The target is an EthD family reductase from Alkalihalobacterium.

Target sequence: MAKLLVVYDQPTNKEGFDAHYFGTHIPLAEKLPNVKSVQANRVLGVQNSDLNPYLVVQIEFDNMEELNQNMGSPQGKELTADGKNLMEFISKPPTIMIVD

Starting binder sequence: SAEDSYGLAEYILGHYVVDEEQFERNERFFERLIRNLAEAGVDPEFVRSLREAAEEVLAELRRELEEQ

The predicted pose of the binder on its target:
């Protein structure tokens, strides 16, 4: 099991972020050839942290080799490139974590 | 393929690189990731290929930063 965990802080433009993320970015992630799941959840509360997160996204793969292969696929490169389009709606890059 | 070997390296090392500070943060993250994968017993050949891919990705990113 290997997961990409991506945390977006509060967007500078929530409406633009939501429209692009769910209308374009998530569909690109779902096109990954061997992705097990894609989940996106709004953050409803944070305790004991100075972070102000907005959305937590989890992309699940069978293992690290599958994660690497999927991100290197044509679909994965398209997904990565779309990250630049999200920069219009956010003030800083998302935090990424790789977890088992 | 060789392209498949680059996937994670490109994603991590290229993560929102807009200046030297972000570039260095991405490098530190990648170095820690490689170490953790090796300690977790991930296939040594995969770890080696990921490290090799990173060298090429880092070289490309450095050229891009210099052009800014």
């Amino acid at each position: 099991m290997a997961k990409l965990l991506v945390v977006y802080d509060q967007p500078t433009n929530k409406e633009g972020f939501d429209a692009h993320y769910f209308g374009t970015h998530i569909p690109l992630a779902e096109k990954l050839p061997n992705v097990k799941s894609v989940q996106a959840n709004r953050v409803l509360g944070v305790q004991n942290s100075d972070l102000n997160p907005y959305l937590v996204v989890q992309i699940e793969f069978d293992n690290m080799e599958e994660l690497n292969q999927n991100m290197g696929s044509p679909q994965g490169k398209e997904l990565t490139a779309d990250g630049k389009n999200l920069m219009e709606f956010i003030s800083k890059p998302p935090t990424i974590m790789i977890v088992d | 393929s060789a392209e498949d070997s680059y996937g994670l390296a490109e994603y991590i090392l290229g993560h929102y690189v807009v200046d030297e500070e972000q570039f260095e943060r991405n490098e530190r993250f990648f170095e820690r990731l490689i170490r953790n994968l090796a300690e977790a017993g991930v296939d040594p050949e995969f770890v080696r290929s990921l490290r090799e891919a990173a060298e090429e990705v880092l070289a490309e990113l450095r050229r891009e930063l210099e052009e800014q």

Nothing here was tested at the bench: all structures and all effects on binding are model predictions.

Trial 1 introduces G7L/I12P into the starting binder, which serves as the parent sequence, and the variant underperforms in silico. Both positions lie in the binder's first helix, where Gly7 grazes target Asn68, Met71 and Gly72, and Ile12 rests on target Ile98. The variant has no reliable docked structure. Leucine may crowd a close approach and proline may distort the helix, but the two effects cannot be separated.

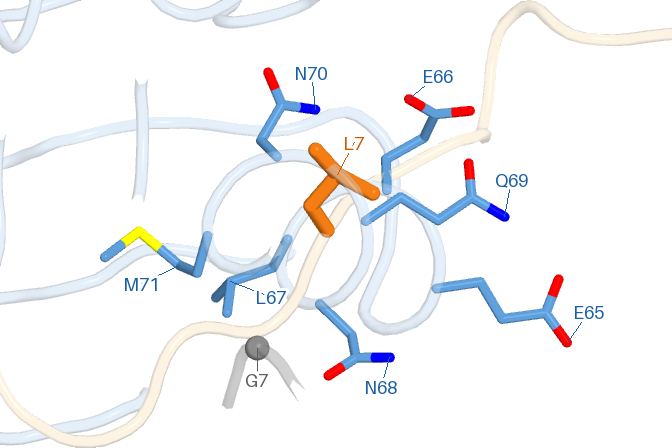
G7L, laid onto the parent's pose near target Leu67, Asn68 and Met71, with the old side chain gray, the new one orange and target residues blue. In every panel, a dashed line is a polar contact in that particular model; only those that persist from model to model count as bonds in the text.

Trial 2, E3R/I12V/Y16F, ranks about level with the parent sequence and is not kept. Binder position 3 has no lasting target contact with either side chain, and the shorter Val12 only brushes target Ile98. Phe16 lacks the hydroxyl with which tyrosine hydrogen-bonds to the backbone of target Gly83, but its ring still lies against target Met87, Pro93 and Pro94. Binder Glu10 also gains a salt bridge to target Lys77. Either the hydrogen bond matters little or gains and losses cancel.

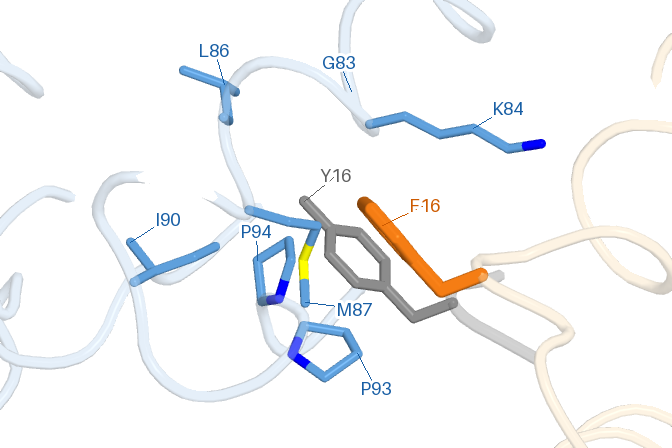
Y16F beside target Gly83, Met87, Pro93 and Pro94.

In trial 3, S5M/F46I is predicted to diminish binding. In the parent sequence, Ser5 lightly touches target Asn68, while Phe46, in the third helix, covers target Met64, Glu65 and Asn68. No dependable pose emerges for the variant. Methionine may be too large at position 5, or the shorter, branched isoleucine may fail to span the surface that the ring covers.

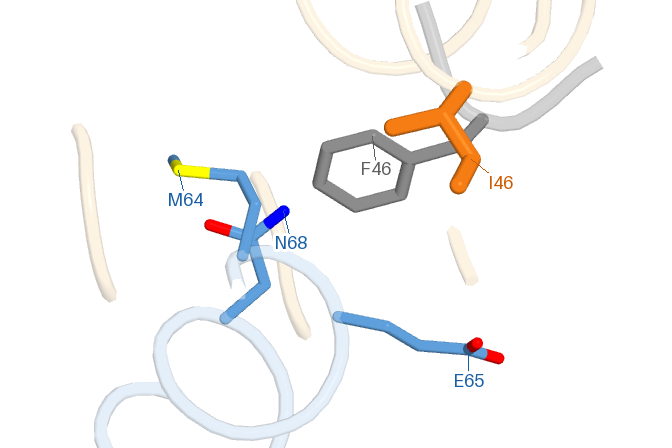
F46I with target Met64, Glu65 and Asn68.

The S5Q/E10A variant of trial 4 also ranks worse, and its placement on the target is uncertain. Binder Ser5 and Glu10 make only glancing contacts, with target Asn68 and Lys77 respectively, so the contacts explain little. Possibly glutamine needs more room than serine, or alanine forfeits a useful attraction to the lysine.

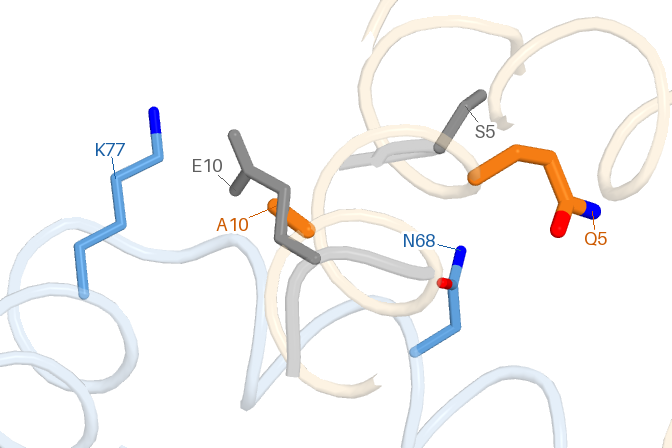
S5Q/E10A with target Asn68 and Lys77.

Trial 5 combines Y16M/L37Q, which is predicted to destabilize the complex. Binder Tyr16 normally spreads over target Met87, Ile90, Pro93 and Pro94, and Leu37, in the second helix, meets target Met64. The variant cannot be placed with confidence. Methionine gives up the flat aromatic face that suits proline rings, while glutamine brings a polar amide to a hydrophobic contact, and either could be responsible.

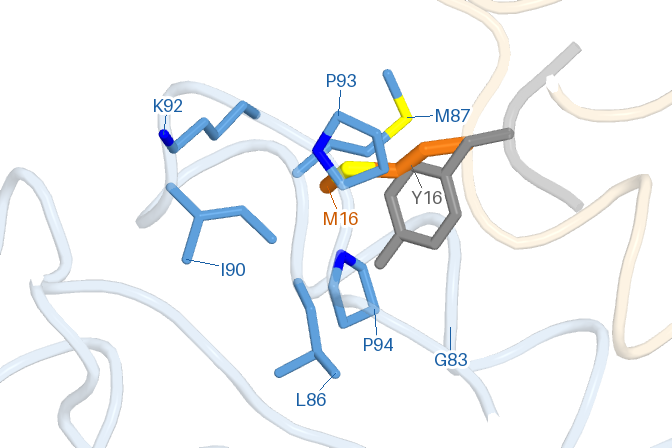
Y16M among target Gly83, Met87, Ile90, Pro93 and Pro94.

With G7L/L8S/F46M, trial 6 underperforms in silico and yields no trustworthy pose. Leu8 of the parent sequence lies against target Leu67, Asn68 and Ile98, a largely nonpolar patch that a small, polar serine would probably leave unfilled. Leucine again adds bulk at binder position 7, and methionine replaces the ring over target Met64. The loss cannot be assigned to any one of the three.

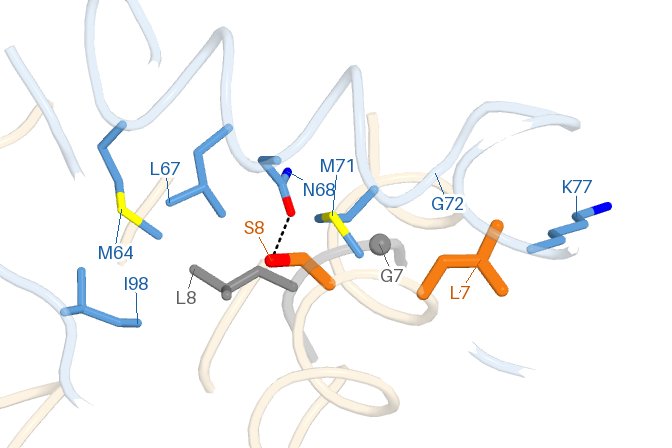
L8S and G7L near target Leu67, Asn68, Met71, Gly72 and Ile98.

Trial 7 makes L37R/D43P, and the binder is predicted to bind worse. Asp43, in a binder loop, sits near the like-charged target Glu65, so removing its charge could in principle help. However, proline restricts the loop's backbone, and arginine puts a charge where Leu37 meets the nonpolar target Met64. The modelled arrangement is too uncertain to show which matters.

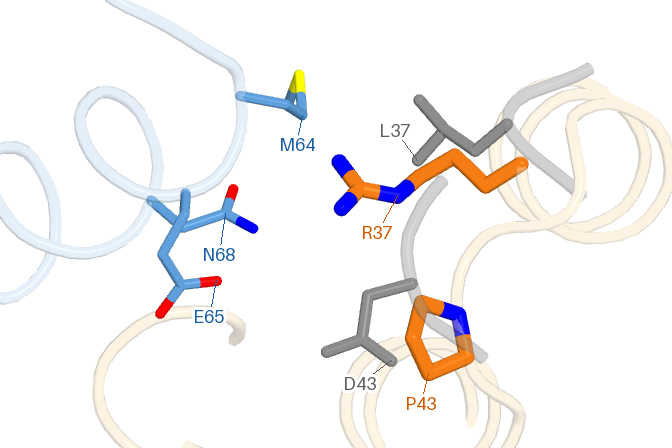
L37R/D43P with target Met64, Glu65 and Asn68.

Y11R/L33F, in trial 8, ranks below the parent sequence, with no convincing docking. Binder Tyr11 nestles among target Leu4, Met71, Thr80 and Ile96, where the charge of arginine would probably be costly to bury. Binder Leu33 contacts target Ile98, and the bulkier phenylalanine could disturb that fit as well.

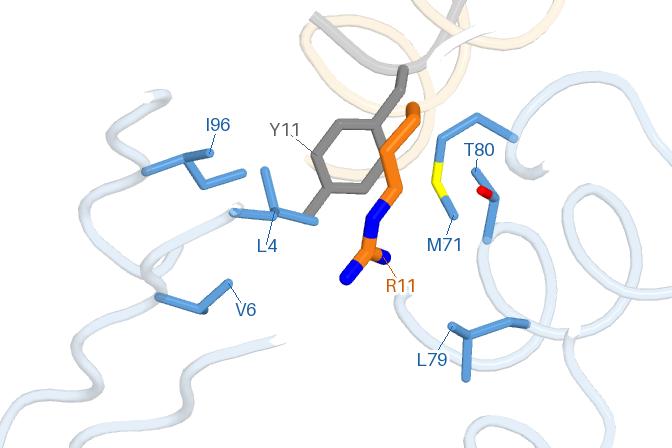
Y11R amid target Leu4, Val6, Met71, Leu79, Thr80 and Ile96.

Trial 9, A9L/L37R, is predicted to diminish binding and likewise gives no settled pose. Binder Ala9 only skims target Asn68, whereas Leu37 makes hydrophobic contact with target Met64. Glutamine and arginine at position 37 have now appeared only in poorer variants. That suggests a preference for a nonpolar side chain, although another replacement was present each time.

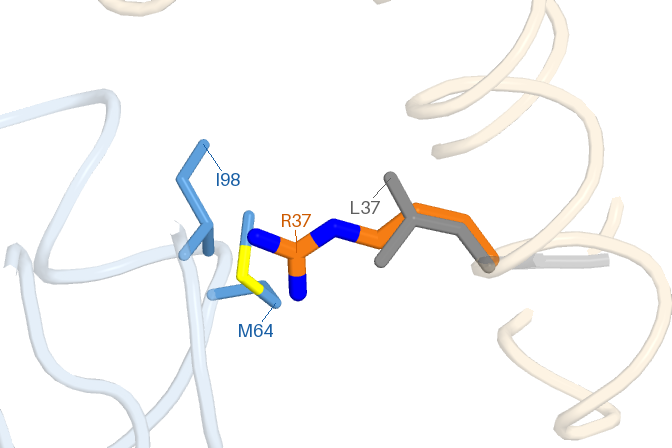
L37R, laid onto the parent's pose, with target Met64 and Ile98.

In trial 10, D43N/L50F leaves predicted binding essentially unchanged, so the parent sequence stays. Binder Asn43 removes the like-charge pairing with target Glu65 and keeps a faint contact, while Phe50, like the leucine before it, hardly reaches target Asn68. Elsewhere, binder His15 leaves target Pro94 and Ile96, and Tyr16 loses its hydrogen bond to target Gly83. Any benefit from neutralizing the loop residue is apparently small or offset.

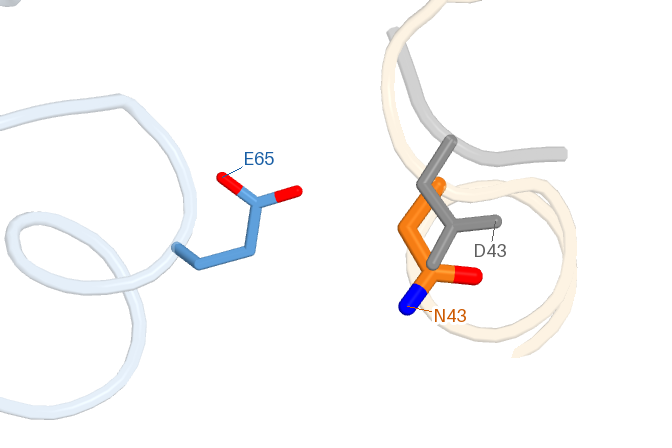
D43N beside target Glu65.

Trial 11 introduces G14K/H15P/F46M, which outperforms the parent sequence in silico and takes its place. Binder position 14 makes no steady target contact before or after. His15 lay on target Pro94 and Ile96, whereas Pro15 sits against target Thr80 and Gly83, and its compact ring may suit a close approach to that helix. The flexible Met46 keeps phenylalanine's contacts with target Met64, Glu65 and Asn68.

Binder Tyr11 also reaches target Leu79 and binder Val42 meets target Met64, while Tyr16 gives up its hydrogen bond and Phe29 leaves target Ile98. The gain belongs to the set as a whole. Since F46M also occurred in trial 6, the loss there more plausibly came from G7L or L8S.

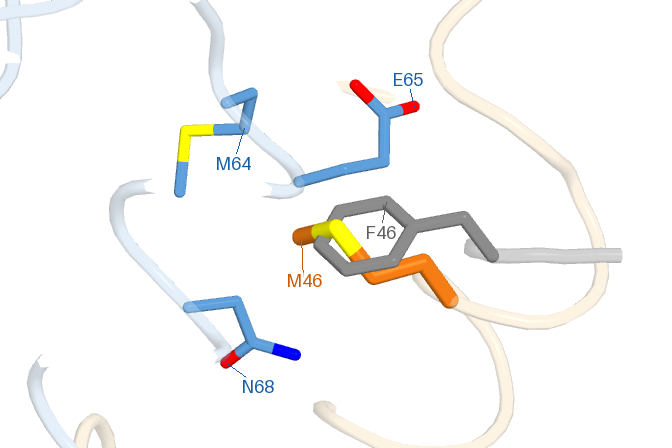
F46M against target Met64, Glu65 and Asn68.

Trial 12 applies Y11S/V42M to the new parent sequence, and the result ranks far worse, without a credible pose. Serine cannot fill the space that binder Tyr11 occupies among target Leu4, Met71, Leu79 and Thr80, so a hydrophobic cavity is a likely cost. The longer methionine at loop position 42 may also fit less well than valine against target Met64.

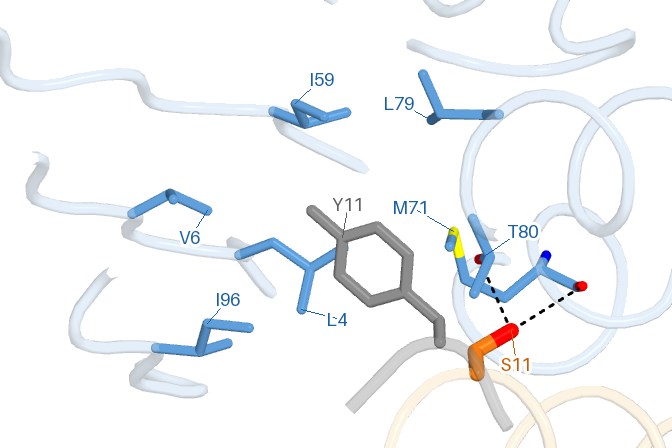
Y11S with target Leu4, Met71, Leu79, Thr80 and Ile96.

S5Y/Q22Y/M46I, in trial 13, is predicted to destabilize the complex severely, and its docking is unresolved. Binder Ser5 now hydrogen-bonds to target Asn68, a short-range interaction that a large tyrosine is unlikely to reproduce. Binder Gln22 merely grazes target Pro93, and Met46 covers target Met64, Glu65 and Asn68. As in trial 3, isoleucine at 46 accompanies a larger residue at 5, so their effects remain entangled.

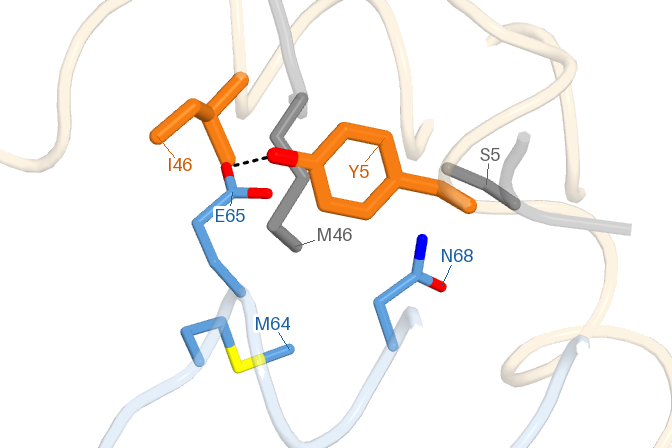
M46I and S5Y with target Met64, Glu65 and Asn68.

Trial 14, L8A/E10V, underperforms by a wide margin in silico, leaving no well-defined pose. Binder Leu8 sits against target Leu67, Asn68 and Met71, and alanine, like serine earlier, is probably too short to reach across them. Binder Glu10 has little contact beyond a touch on target Thr80, but valine is a poor helix former and may contribute to the loss.

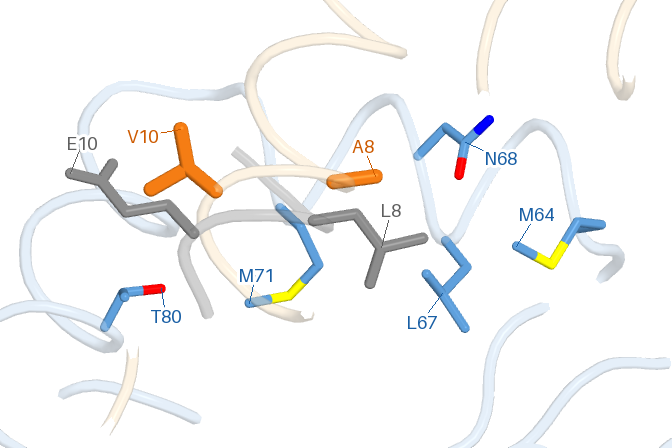
L8A/E10V near target Leu67, Asn68, Met71 and Thr80.

In trial 15, Y6R/I12L is predicted to boost binding, and both replacements enter the parent sequence. Neither tyrosine nor arginine at binder position 6 holds a target contact. Ile12 had only slight contact with target Ile96 and Ile98, whereas Leu12 settles onto Ile98. Binder Asp43 also comes against target Glu65, and Tyr11 loses target Leu79. Leucine favors helices and branches farther from the backbone, which may improve its reach to the target strand, though Arg6 could help indirectly.

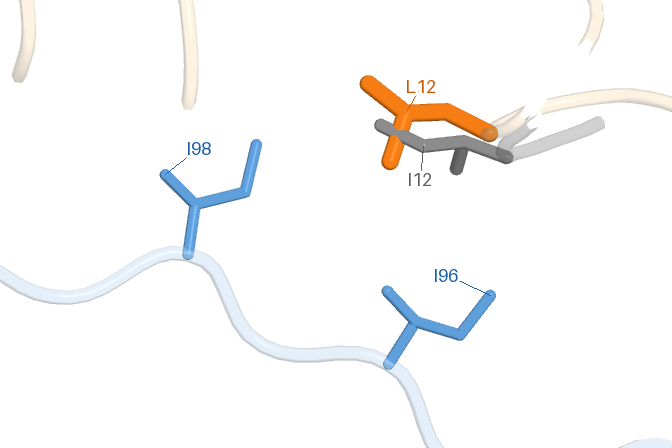
I12L beside target Ile96 and Ile98.

The G7A/Y11H variant of trial 16 is predicted to bind much worse and finds no reliable position. Binder Gly7 lies close to target Met71, Gly72 and Thr80, where even a methyl group might intrude. Histidine keeps a ring at binder position 11, but it is smaller and more polar than the tyrosine lodged among target Leu4, Met71, Thr80 and Ile96. Arginine, serine and histidine together point to a need for hydrophobic bulk here, although none was tried alone.

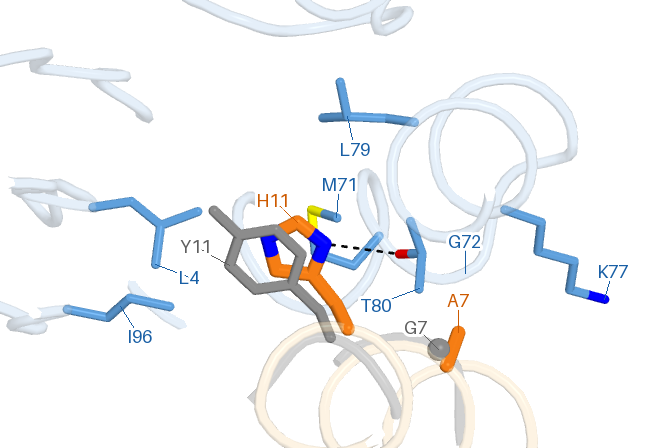
Y11H and G7A with target Leu4, Met71, Gly72, Thr80 and Ile96.

Trial 17 makes Q22S/F29I, which ranks far better and becomes the parent sequence. Both positions are in the binder's second helix, and neither has a steady target contact before or after. The differences appear elsewhere: binder Tyr11 regains target Leu79, Pro15 engages target Thr80, and Leu12 shifts from target Ile98 to Ile96. Binder Leu8 loses target Asn68, and Leu33 loses target Ile98. These contacts do not readily explain so large a gain; altered packing within the binder may seat the first helix better.

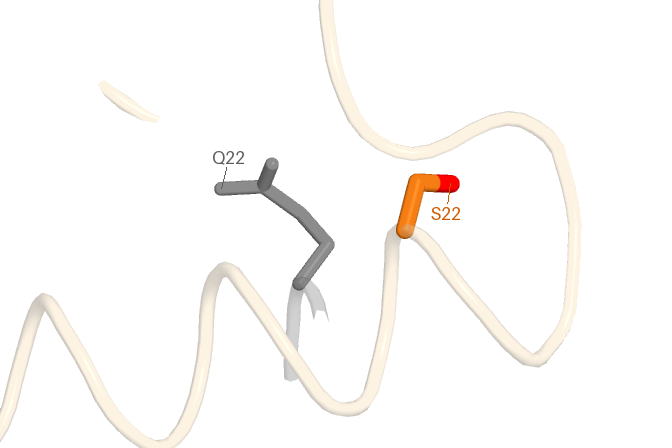
Q22S, with no target residue close enough to be drawn.

The best design is this last variant, which carries Y6R/I12L/G14K/H15P/Q22S/F29I/F46M. It ranks far better than the starting binder and has a confidently predicted interface.

Final binder sequence: SAEDSRGLAEYLLKPYVVDEESFERNERIFERLIRNLAEAGVDPEMVRSLREAAEEVLAELRRELEEQ

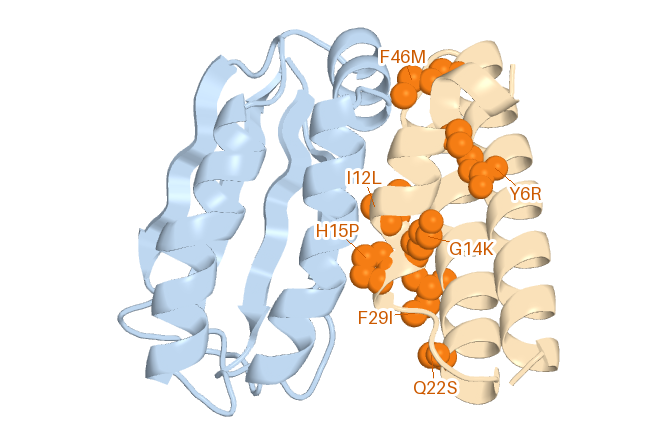
The final complex, with the target pale blue, the binder pale orange and side chains that differ from the start as orange spheres.

The predictions favor a binder whose first helix lays hydrophobic side chains along the target. Binder Leu8 covers target Leu67 and Met71, Tyr11 fills the space among target Leu4, Met71, Leu79 and Ile96, and Leu12 meets target Ile96. The compact binder Pro15 fits against target Thr80, Gly83 and Lys84. Position 16 appears to want an aromatic ring over target Met87, Pro93, Pro94 and Ile96, with the hydroxyl seemingly optional. At the other end of the interface, the backbone of binder Asp4 and the small, polar Ser5 hydrogen-bond to target Asn68, while Met46 from the third helix rests on target Met64.

The predictions disfavor variants with small or polar residues at binder positions 8 and 11, larger ones at 5 and 7, proline at 12, a polar or charged residue at 37, or isoleucine at 46. Because every trial combined replacements, each preference is an inference. Positions outside the interface also deserve attention, since the largest predicted gain came from a pair with no steady target contact.